# Binder variants against 30S ribosomal protein S23

Sequence of the target, 30S ribosomal protein S23: MKTSFSGLEVWKEAFEFTIEVYRITGKFPKEEKYALTSQLKRSASSVPANIAEGRGRGGNKEFCRFLYIARGSLEESKSHLLLAKGLGYIDESDIIGLEERTERLGAMLNNLIVRLQKSV

Sequence of the starting binder: NEKEFLYAHSIFVKVADSADAIFNKVKDPDKRDKIIDLGLQIDDNRYEIPLILFKFSNEDEVPEKDLKEIDSILDKMYELEDKIKEVAQ

Backbone model:
């Protein structure tokens, strides 16, 4: 498994994750539009947004701060996806690829954070 | 490319927050259903922007044609937000 990624590569992975989340929410009942659907779309899109924001800031310390925020948004997204499965909106076949993406993205974020901390 | 994503994301968040706030204030079931349908249309239009930007994720710039398409989608989102406000009246 590749363990060293640029911030741009991490952003692209977060972006792909977000696209898949948007697609899967199409299966959610319309009654969730301003509840779970909105919450999940917001947390998922915040992952690449915070990576991009951190990349635009000066210095490795500030970048790390935004990467920690992005990691938090990723964990929130995982929680929303599990709830959607528990409520029966999506099944195991719907979520297994997204779970793999969240694990890979989490590892990429952690590795980037460690690399930036070594560069300080 | 990341700048265009951040710009579109900020507008999305603003429009989504506005629509969420309006929905939470409206009690009439018929109006709530209309606001849900309009919100789903906002989502359909919003989904297109990430797809456009992902197409150019390996490039420094988004072509002018595609930037104009993104602007058109954002305009539609604002129009749908205005319709939500009108329904809530």
């Amino acid at each position: 498994m590749k363990t060293s990624f640029s911030g741009l590569e991490v952003w692209k992975e977060a972006f792909e994750f977000t696209i898949e989340v948007y697609r899967i929410t199409g299966k959610f009942p319309k009654e969730e539009k301003y509840a779970l659907t909105s919450q999940l779309k917001r947390s998922a899109s915040s992952v690449p947004a915070n990576i991009a924001e951190g990349r635009g800031r000066g210095g490795n310390k500030e970048f790390c701060r935004f990467l920690y925020i992005a990691r938090g948004s990723l964990e929130e997204s995982k929680s929303h996806l599990l709830l959607a499965k528990g409520l029966g909106y999506i099944d195991e076949s719907d979520i297994i690829g997204l779970e793999e993406r969240t694990e890979r993205l989490g590892a990429m974020l952690n590795n980037l954070i460690v690399r930036l901390q070594k560069s300080v | 490319n990341e700048k265009e994503f951040l710009y579109a994301h900020s507008i999305f968040v603003k429009v989504a927050d506005s629509a969420d706030a309006i929905f939470n204030k409206v009690k009439d079931p018929d109006k709530r259903d209309k606001i849900i349908d309009l919100g789903l249309q906002i989502d359909d239009n919003r989904y297109e922007i990430p797809l456009i930007l992902f197409k150019f994720s390996n490039e420094d710039e988004v072509p002018e044609k595609d930037l104009k398409e993104i602007d058109s989608i954002l305009d539609k989102m604002y129009e749908l937000e205005d319709k939500i406000k009108e329904v809530a009246q």

All structures and effects on binding were computed predictions rather than measurements.

## Around target Tyr34 and Trp11

In terms of predicted binding, Asp20Gln in the binder's first helix made the mutant superior to the starting design, and it became the reference. The starting binder could not be placed reliably on the target, whereas Gln20 lay against target Tyr34 and hydrogen-bonded to its backbone. The longer side chain may have supplied the necessary reach.

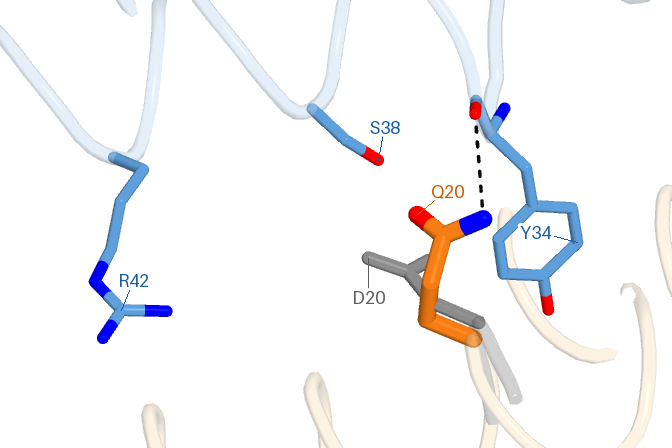
Asp20Gln, with the old side chain in gray, the new one in orange, and target Tyr34, Ser38 and Arg42 in blue. In every panel, a dashed line is a polar contact in that particular model; the text goes by what most predictions agree on, which may be fewer bonds.

Given Glu2Met, the binder was expected to bind about as well as the reference, which was retained. Both side chains touched target Trp11, Ala52 and Arg55, but methionine traded a salt bridge with Arg55 for contact with target Leu8. Elsewhere, binder Ser57 gained contact with target Lys12, and binder Asp33 lost its salt bridge to target Lys30. These changes apparently balanced out.

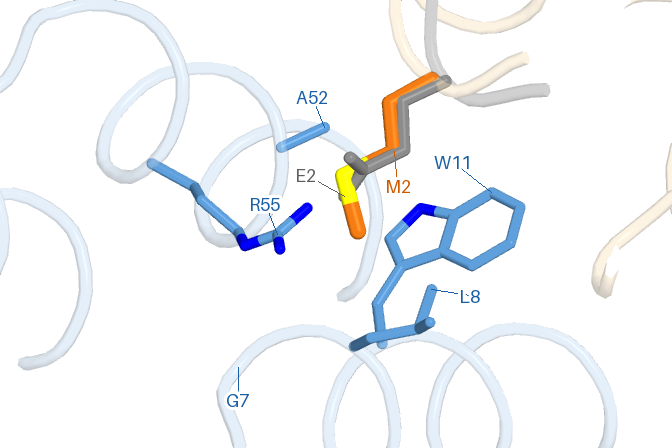
Glu2Met beside target Leu8, Trp11, Ala52 and Arg55.

The binder with Ile35Tyr, in the second helix, was predicted to underperform the reference by a wide margin. Ile35 had rested against target Tyr34 and hydrogen-bonded to it through the binder's backbone. The mutant had no dependable binding position, perhaps because a bulky ring did not fit there.

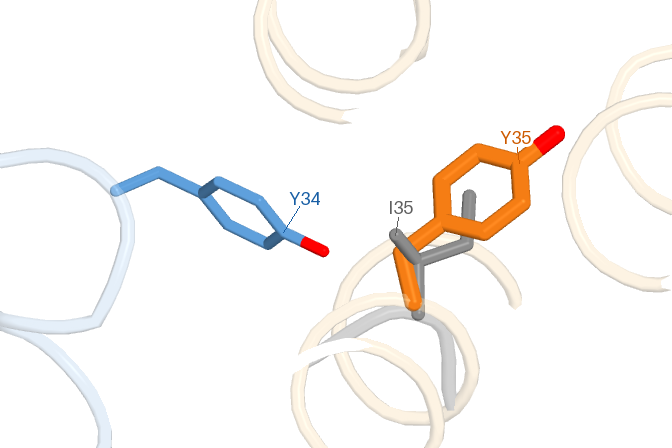
Ile35Tyr beside target Tyr34.

When Phe23Glu was evaluated, the result was a far looser binder in the predictions. Phe23 had contacted target Tyr34 from the first helix, and with glutamate the arrangement of the complex became uncertain. A charged group was probably a poor substitute for an aromatic surface beside that ring.

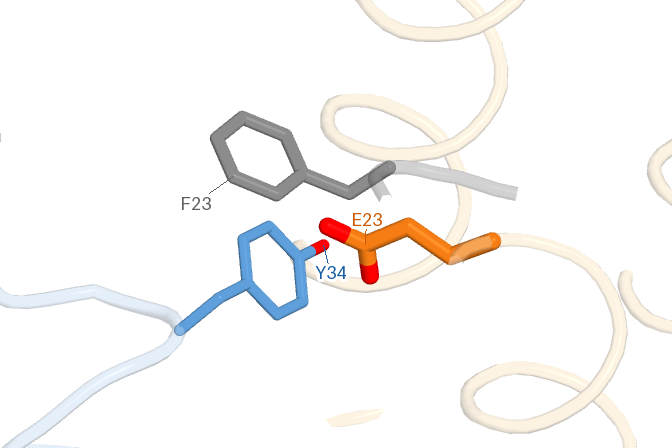
Phe23Glu beside target Tyr34.

Relative to the reference, Ser57Ile was predicted to favor complex formation, and it was carried forward. Ser57, in a binder loop, had only grazed target Lys12. Isoleucine engaged both Lys12 and target Trp11, plausibly because its hydrocarbon suited the indole ring and the lysine's nonpolar stem.

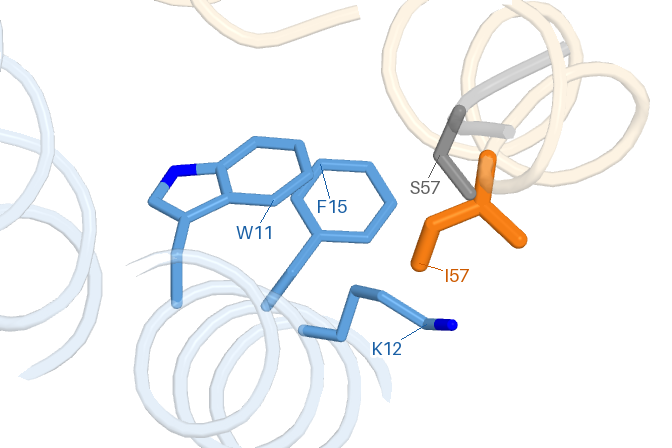
Ser57Ile with target Trp11, Lys12 and Phe15.

For Phe5Leu, the predicted outcome was a large loss of affinity. Phe5, in the first helix, had nestled among target Trp11, Phe15, Pro48 and Ala49, and the mutant could not be positioned with confidence. Leucine is also hydrophobic, which suggested that the ring's size or shape mattered.

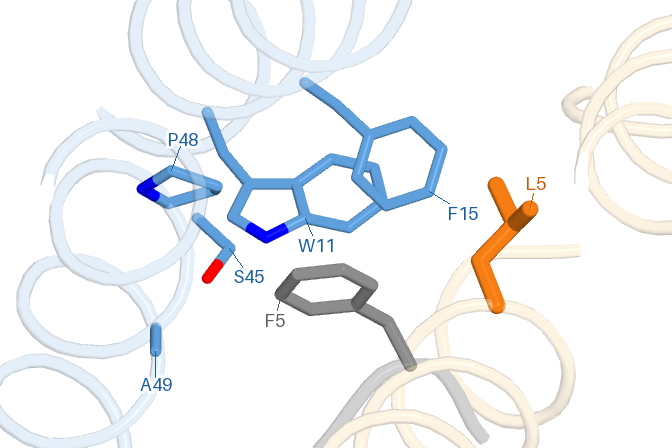
Phe5Leu among target Trp11, Phe15, Pro48 and Ala49.

In computed binding, Ala19Leu made the binder inferior to the reference. Both residues touched target Tyr34 from the first helix, so the contacts did not explain the decline.

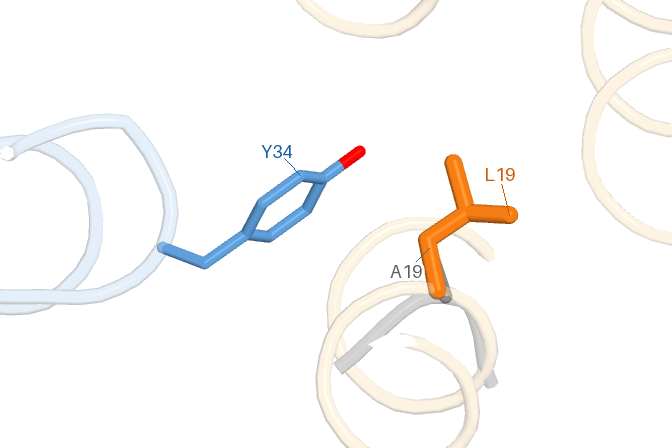
Ala19Leu beside target Tyr34.

With Gln20Gly, the binder was expected to bind far worse. Glycine lost the hydrogen bond to target Tyr34 and scarcely reached that residue. Binder Pro50 also lost contact with target Phe15, as did binder Ile57 with target Trp11, suggesting that the side chain at position 20 helped seat the wider interface.

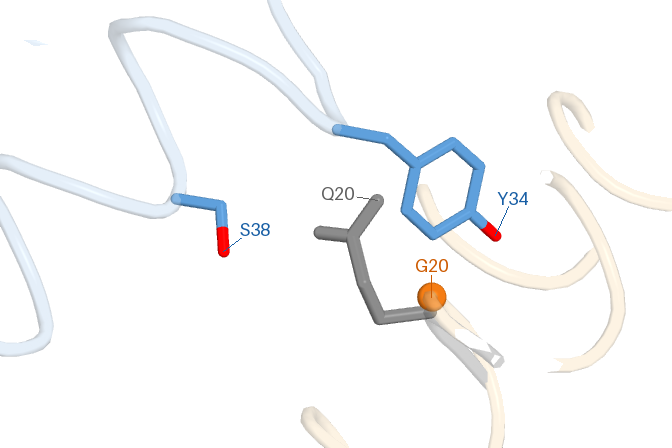
Gln20Gly with target Tyr34 and Ser38.

The Asp37Leu mutant fell short of the reference in predicted affinity. Asp37, in the second helix, had formed a salt bridge with target Lys30. Leucine made no lasting target contact, so the charge pair was apparently lost without compensation.

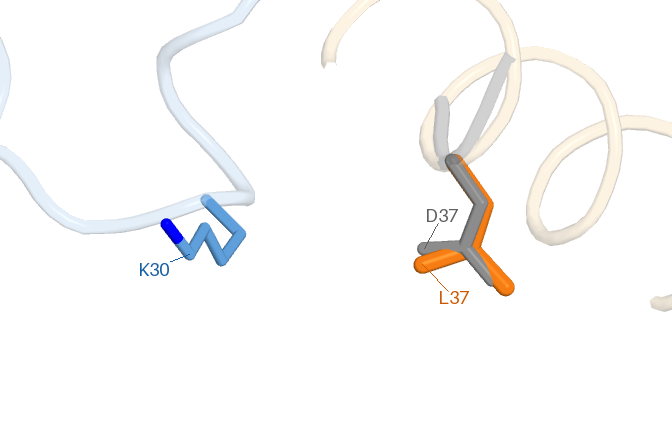
Asp37Leu beside target Lys30.

Evaluation of Gln20Asn gave a binder modelled as looser than the reference. Asparagine, one methylene shorter, still touched target Tyr34 but lacked the hydrogen bond, and binder Pro50 lost contact with target Phe15. An amide seemed insufficient without glutamine's length.

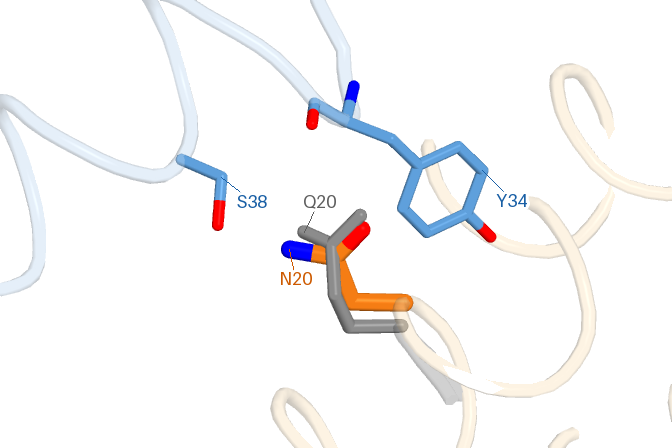
Gln20Asn with target Tyr34 and Ser38.

## Along the target helices bearing Phe15 and Lys41

Compared with the reference, Phe54Gln was computed to favor the complex, and it was adopted. Glutamine preserved this second-helix position's contacts with target Phe15, Glu16 and Ile19 and added a hydrogen bond to Glu16, probably suiting that acidic neighbor better. Binder Glu2, Pro50 and Leu53 gained contacts with target Leu8, Ile19 and Phe15, respectively, although binder Ile57 lost its contact with target Trp11.

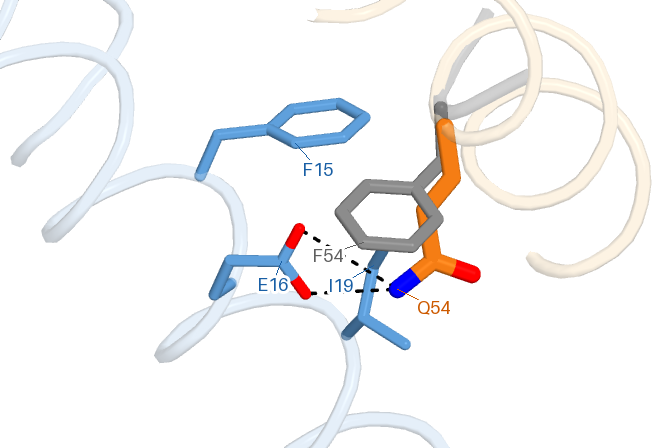
Phe54Gln with target Phe15, Glu16 and Ile19.

The prediction for Leu6Arg was a loss of affinity. Leu6, in the first helix, had lain against target Ala49, Ala52 and Glu53. Arginine formed a salt bridge with Glu53 but gave up Ala49, and binder Glu2 lost contact with target Leu8. The new charge pair apparently did not repay the lost packing.

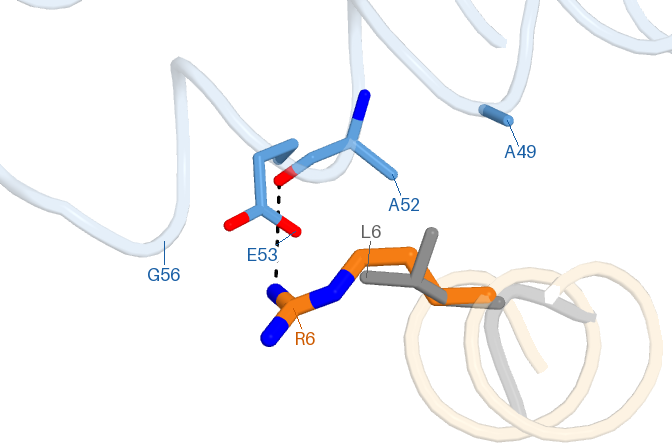
Leu6Arg with target Ala49, Ala52 and Glu53.

In modelled binding, Asp43Trp left the binder far inferior to the reference. Asp43, in the second helix, had formed salt bridges with target Lys33 and Lys41, and no reliable complex emerged for the mutant. Lost charge, added bulk or both could have been responsible.

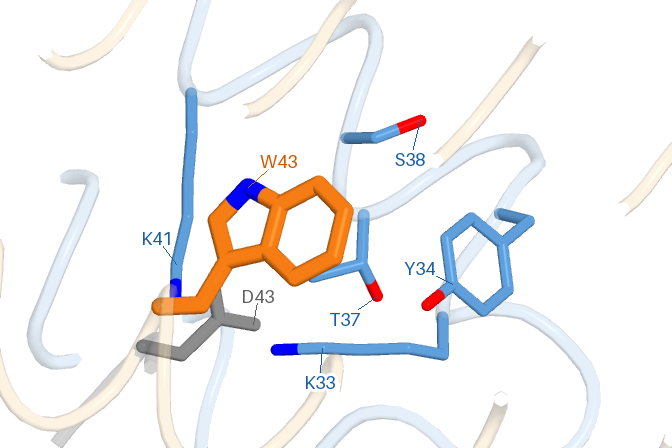
Asp43Trp with target Lys33, Tyr34, Thr37, Ser38 and Lys41.

Given Pro50Leu, the binder was expected to bind better, and this mutant became the reference. Like proline, leucine contacted target Phe15, Ile19 and Tyr22, but it may have filled this hydrophobic patch better or suited the second helix more. Binder Ile36 gained contact with target Lys33 and binder Ile57 regained target Trp11, while binder Arg46 lost hydrogen bonds to target Tyr22 and Ser45.

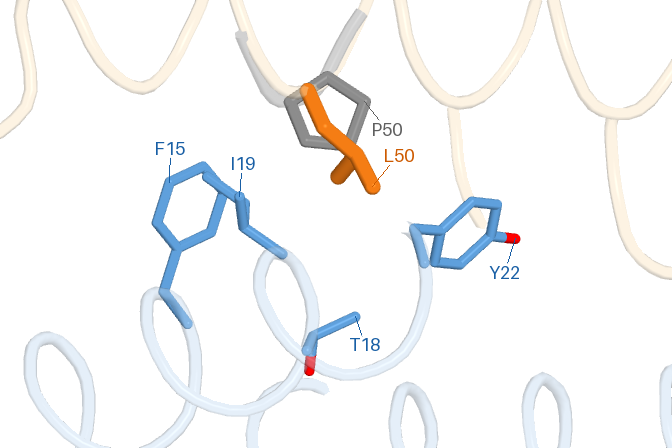
Pro50Leu with target Phe15, Thr18, Ile19 and Tyr22.

## The target's Tyr34 loop and helical aromatic residues

The binder with Gln20Lys roughly matched the reference in predicted affinity, and Gln20 was retained. Lysine lay against target Tyr34 without the backbone hydrogen bond. Together with the aspartate, glycine and asparagine variants, this suggested that side-chain length mattered more than that bond.

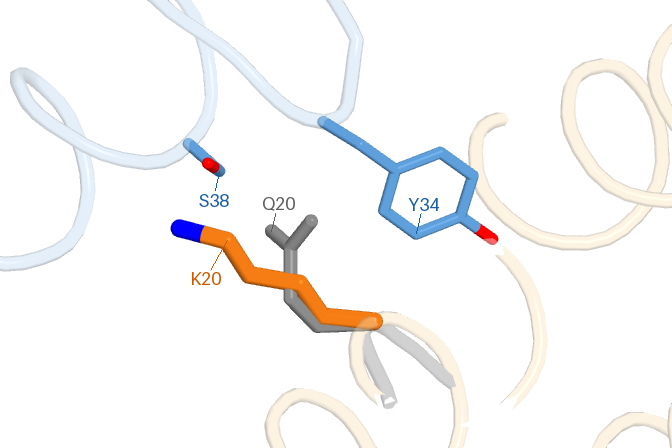
Gln20Lys with target Tyr34 and Ser38.

Glu2Met, evaluated again on the current reference, gave a binder predicted to be about as tight, and it was not kept. Methionine again exchanged the salt bridge to target Arg55 for contact with target Leu8, seemingly an even trade, while binder Ile57 lost contact with target Glu16.

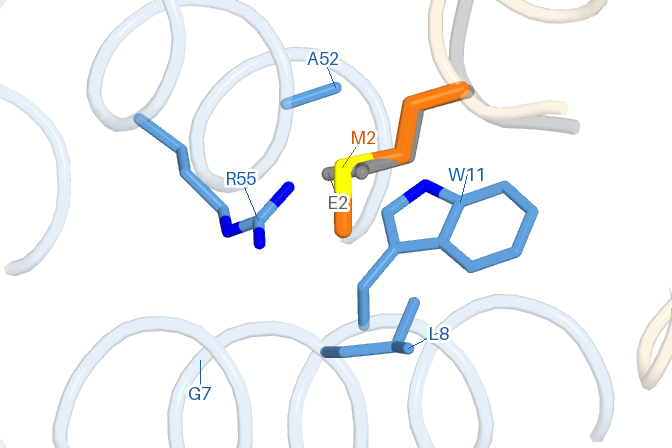
Glu2Met with target Leu8, Trp11, Ala52 and Arg55.

Ile84Val left computed complex formation essentially unaffected, and the reference stood. Ile84, in the third helix, had only brushed target Tyr34, so valine's lack of persistent contact probably cost little. Binder Asn1 gained contact with target Trp11.

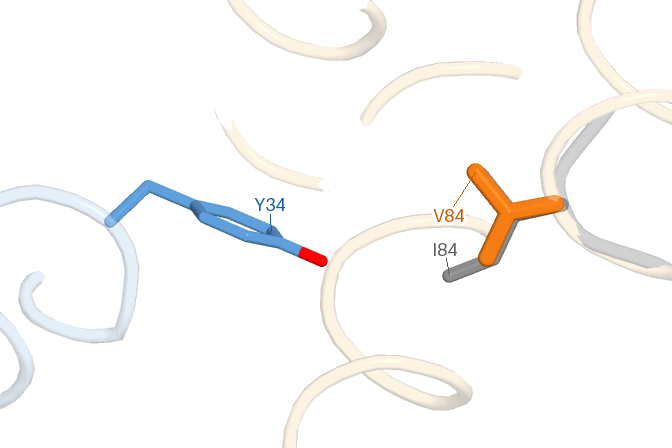
Ile84Val with target Tyr34.

For Leu50His, the predicted outcome was reduced affinity. Histidine still touched target Ile19 and Tyr22 but not Phe15, and its polar ring likely suited the patch less well. Binder Arg46 regained a hydrogen bond to target Tyr22, while binder Tyr47 lost one to target Arg23.

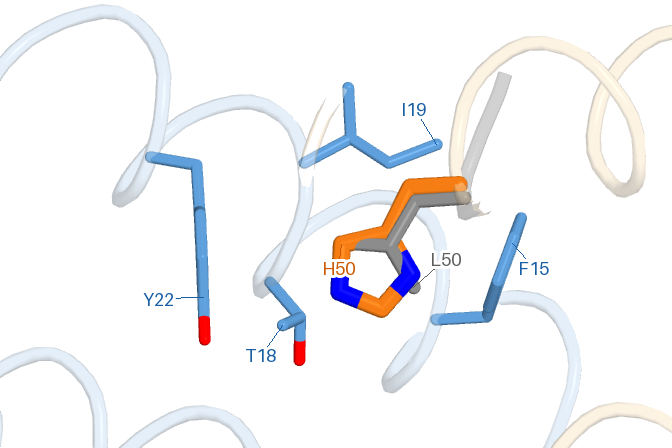
Leu50His with target Phe15, Thr18, Ile19 and Tyr22.

## The whole interface

The best design of the series combined Asp20Gln, Pro50Leu, Phe54Gln and Ser57Ile. It ranked far above the start in predicted binding, with a confidently modelled interface.

Its sequence was: NEKEFLYAHSIFVKVADSAQAIFNKVKDPDKRDKIIDLGLQIDDNRYEILLILQKFINEDEVPEKDLKEIDSILDKMYELEDKIKEVAQ

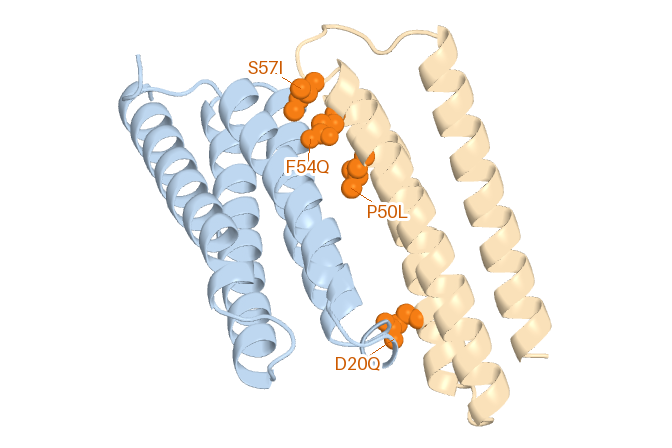
The final complex, with the target in pale blue, the binder in pale orange, and side chains that differ from the start as orange spheres.

Around target Tyr34, the predictions favored hydrophobic Phe23 and Ile35, a small Ala19, and a long polar side chain, glutamine or lysine, at binder position 20. Nearby, they favored acidic residues at binder positions 37 and 43, facing target Lys30, Lys33 and Lys41.

Along the target helices, they favored an aromatic binder Phe5 against target Trp11 and Phe15, aliphatic side chains at binder positions 6, 50 and 57, and glutamine at position 54 beside target Glu16. Binder positions 2 and 84 tolerated the substitutions tried.

The binder changes to avoid, according to the predictions, were shortening residue 20, enlarging residue 19 or 35, removing the ring at position 5, replacing either acid at 37 or 43 with a hydrophobic residue, and introducing charged or polar groups at positions 6, 23 and 50.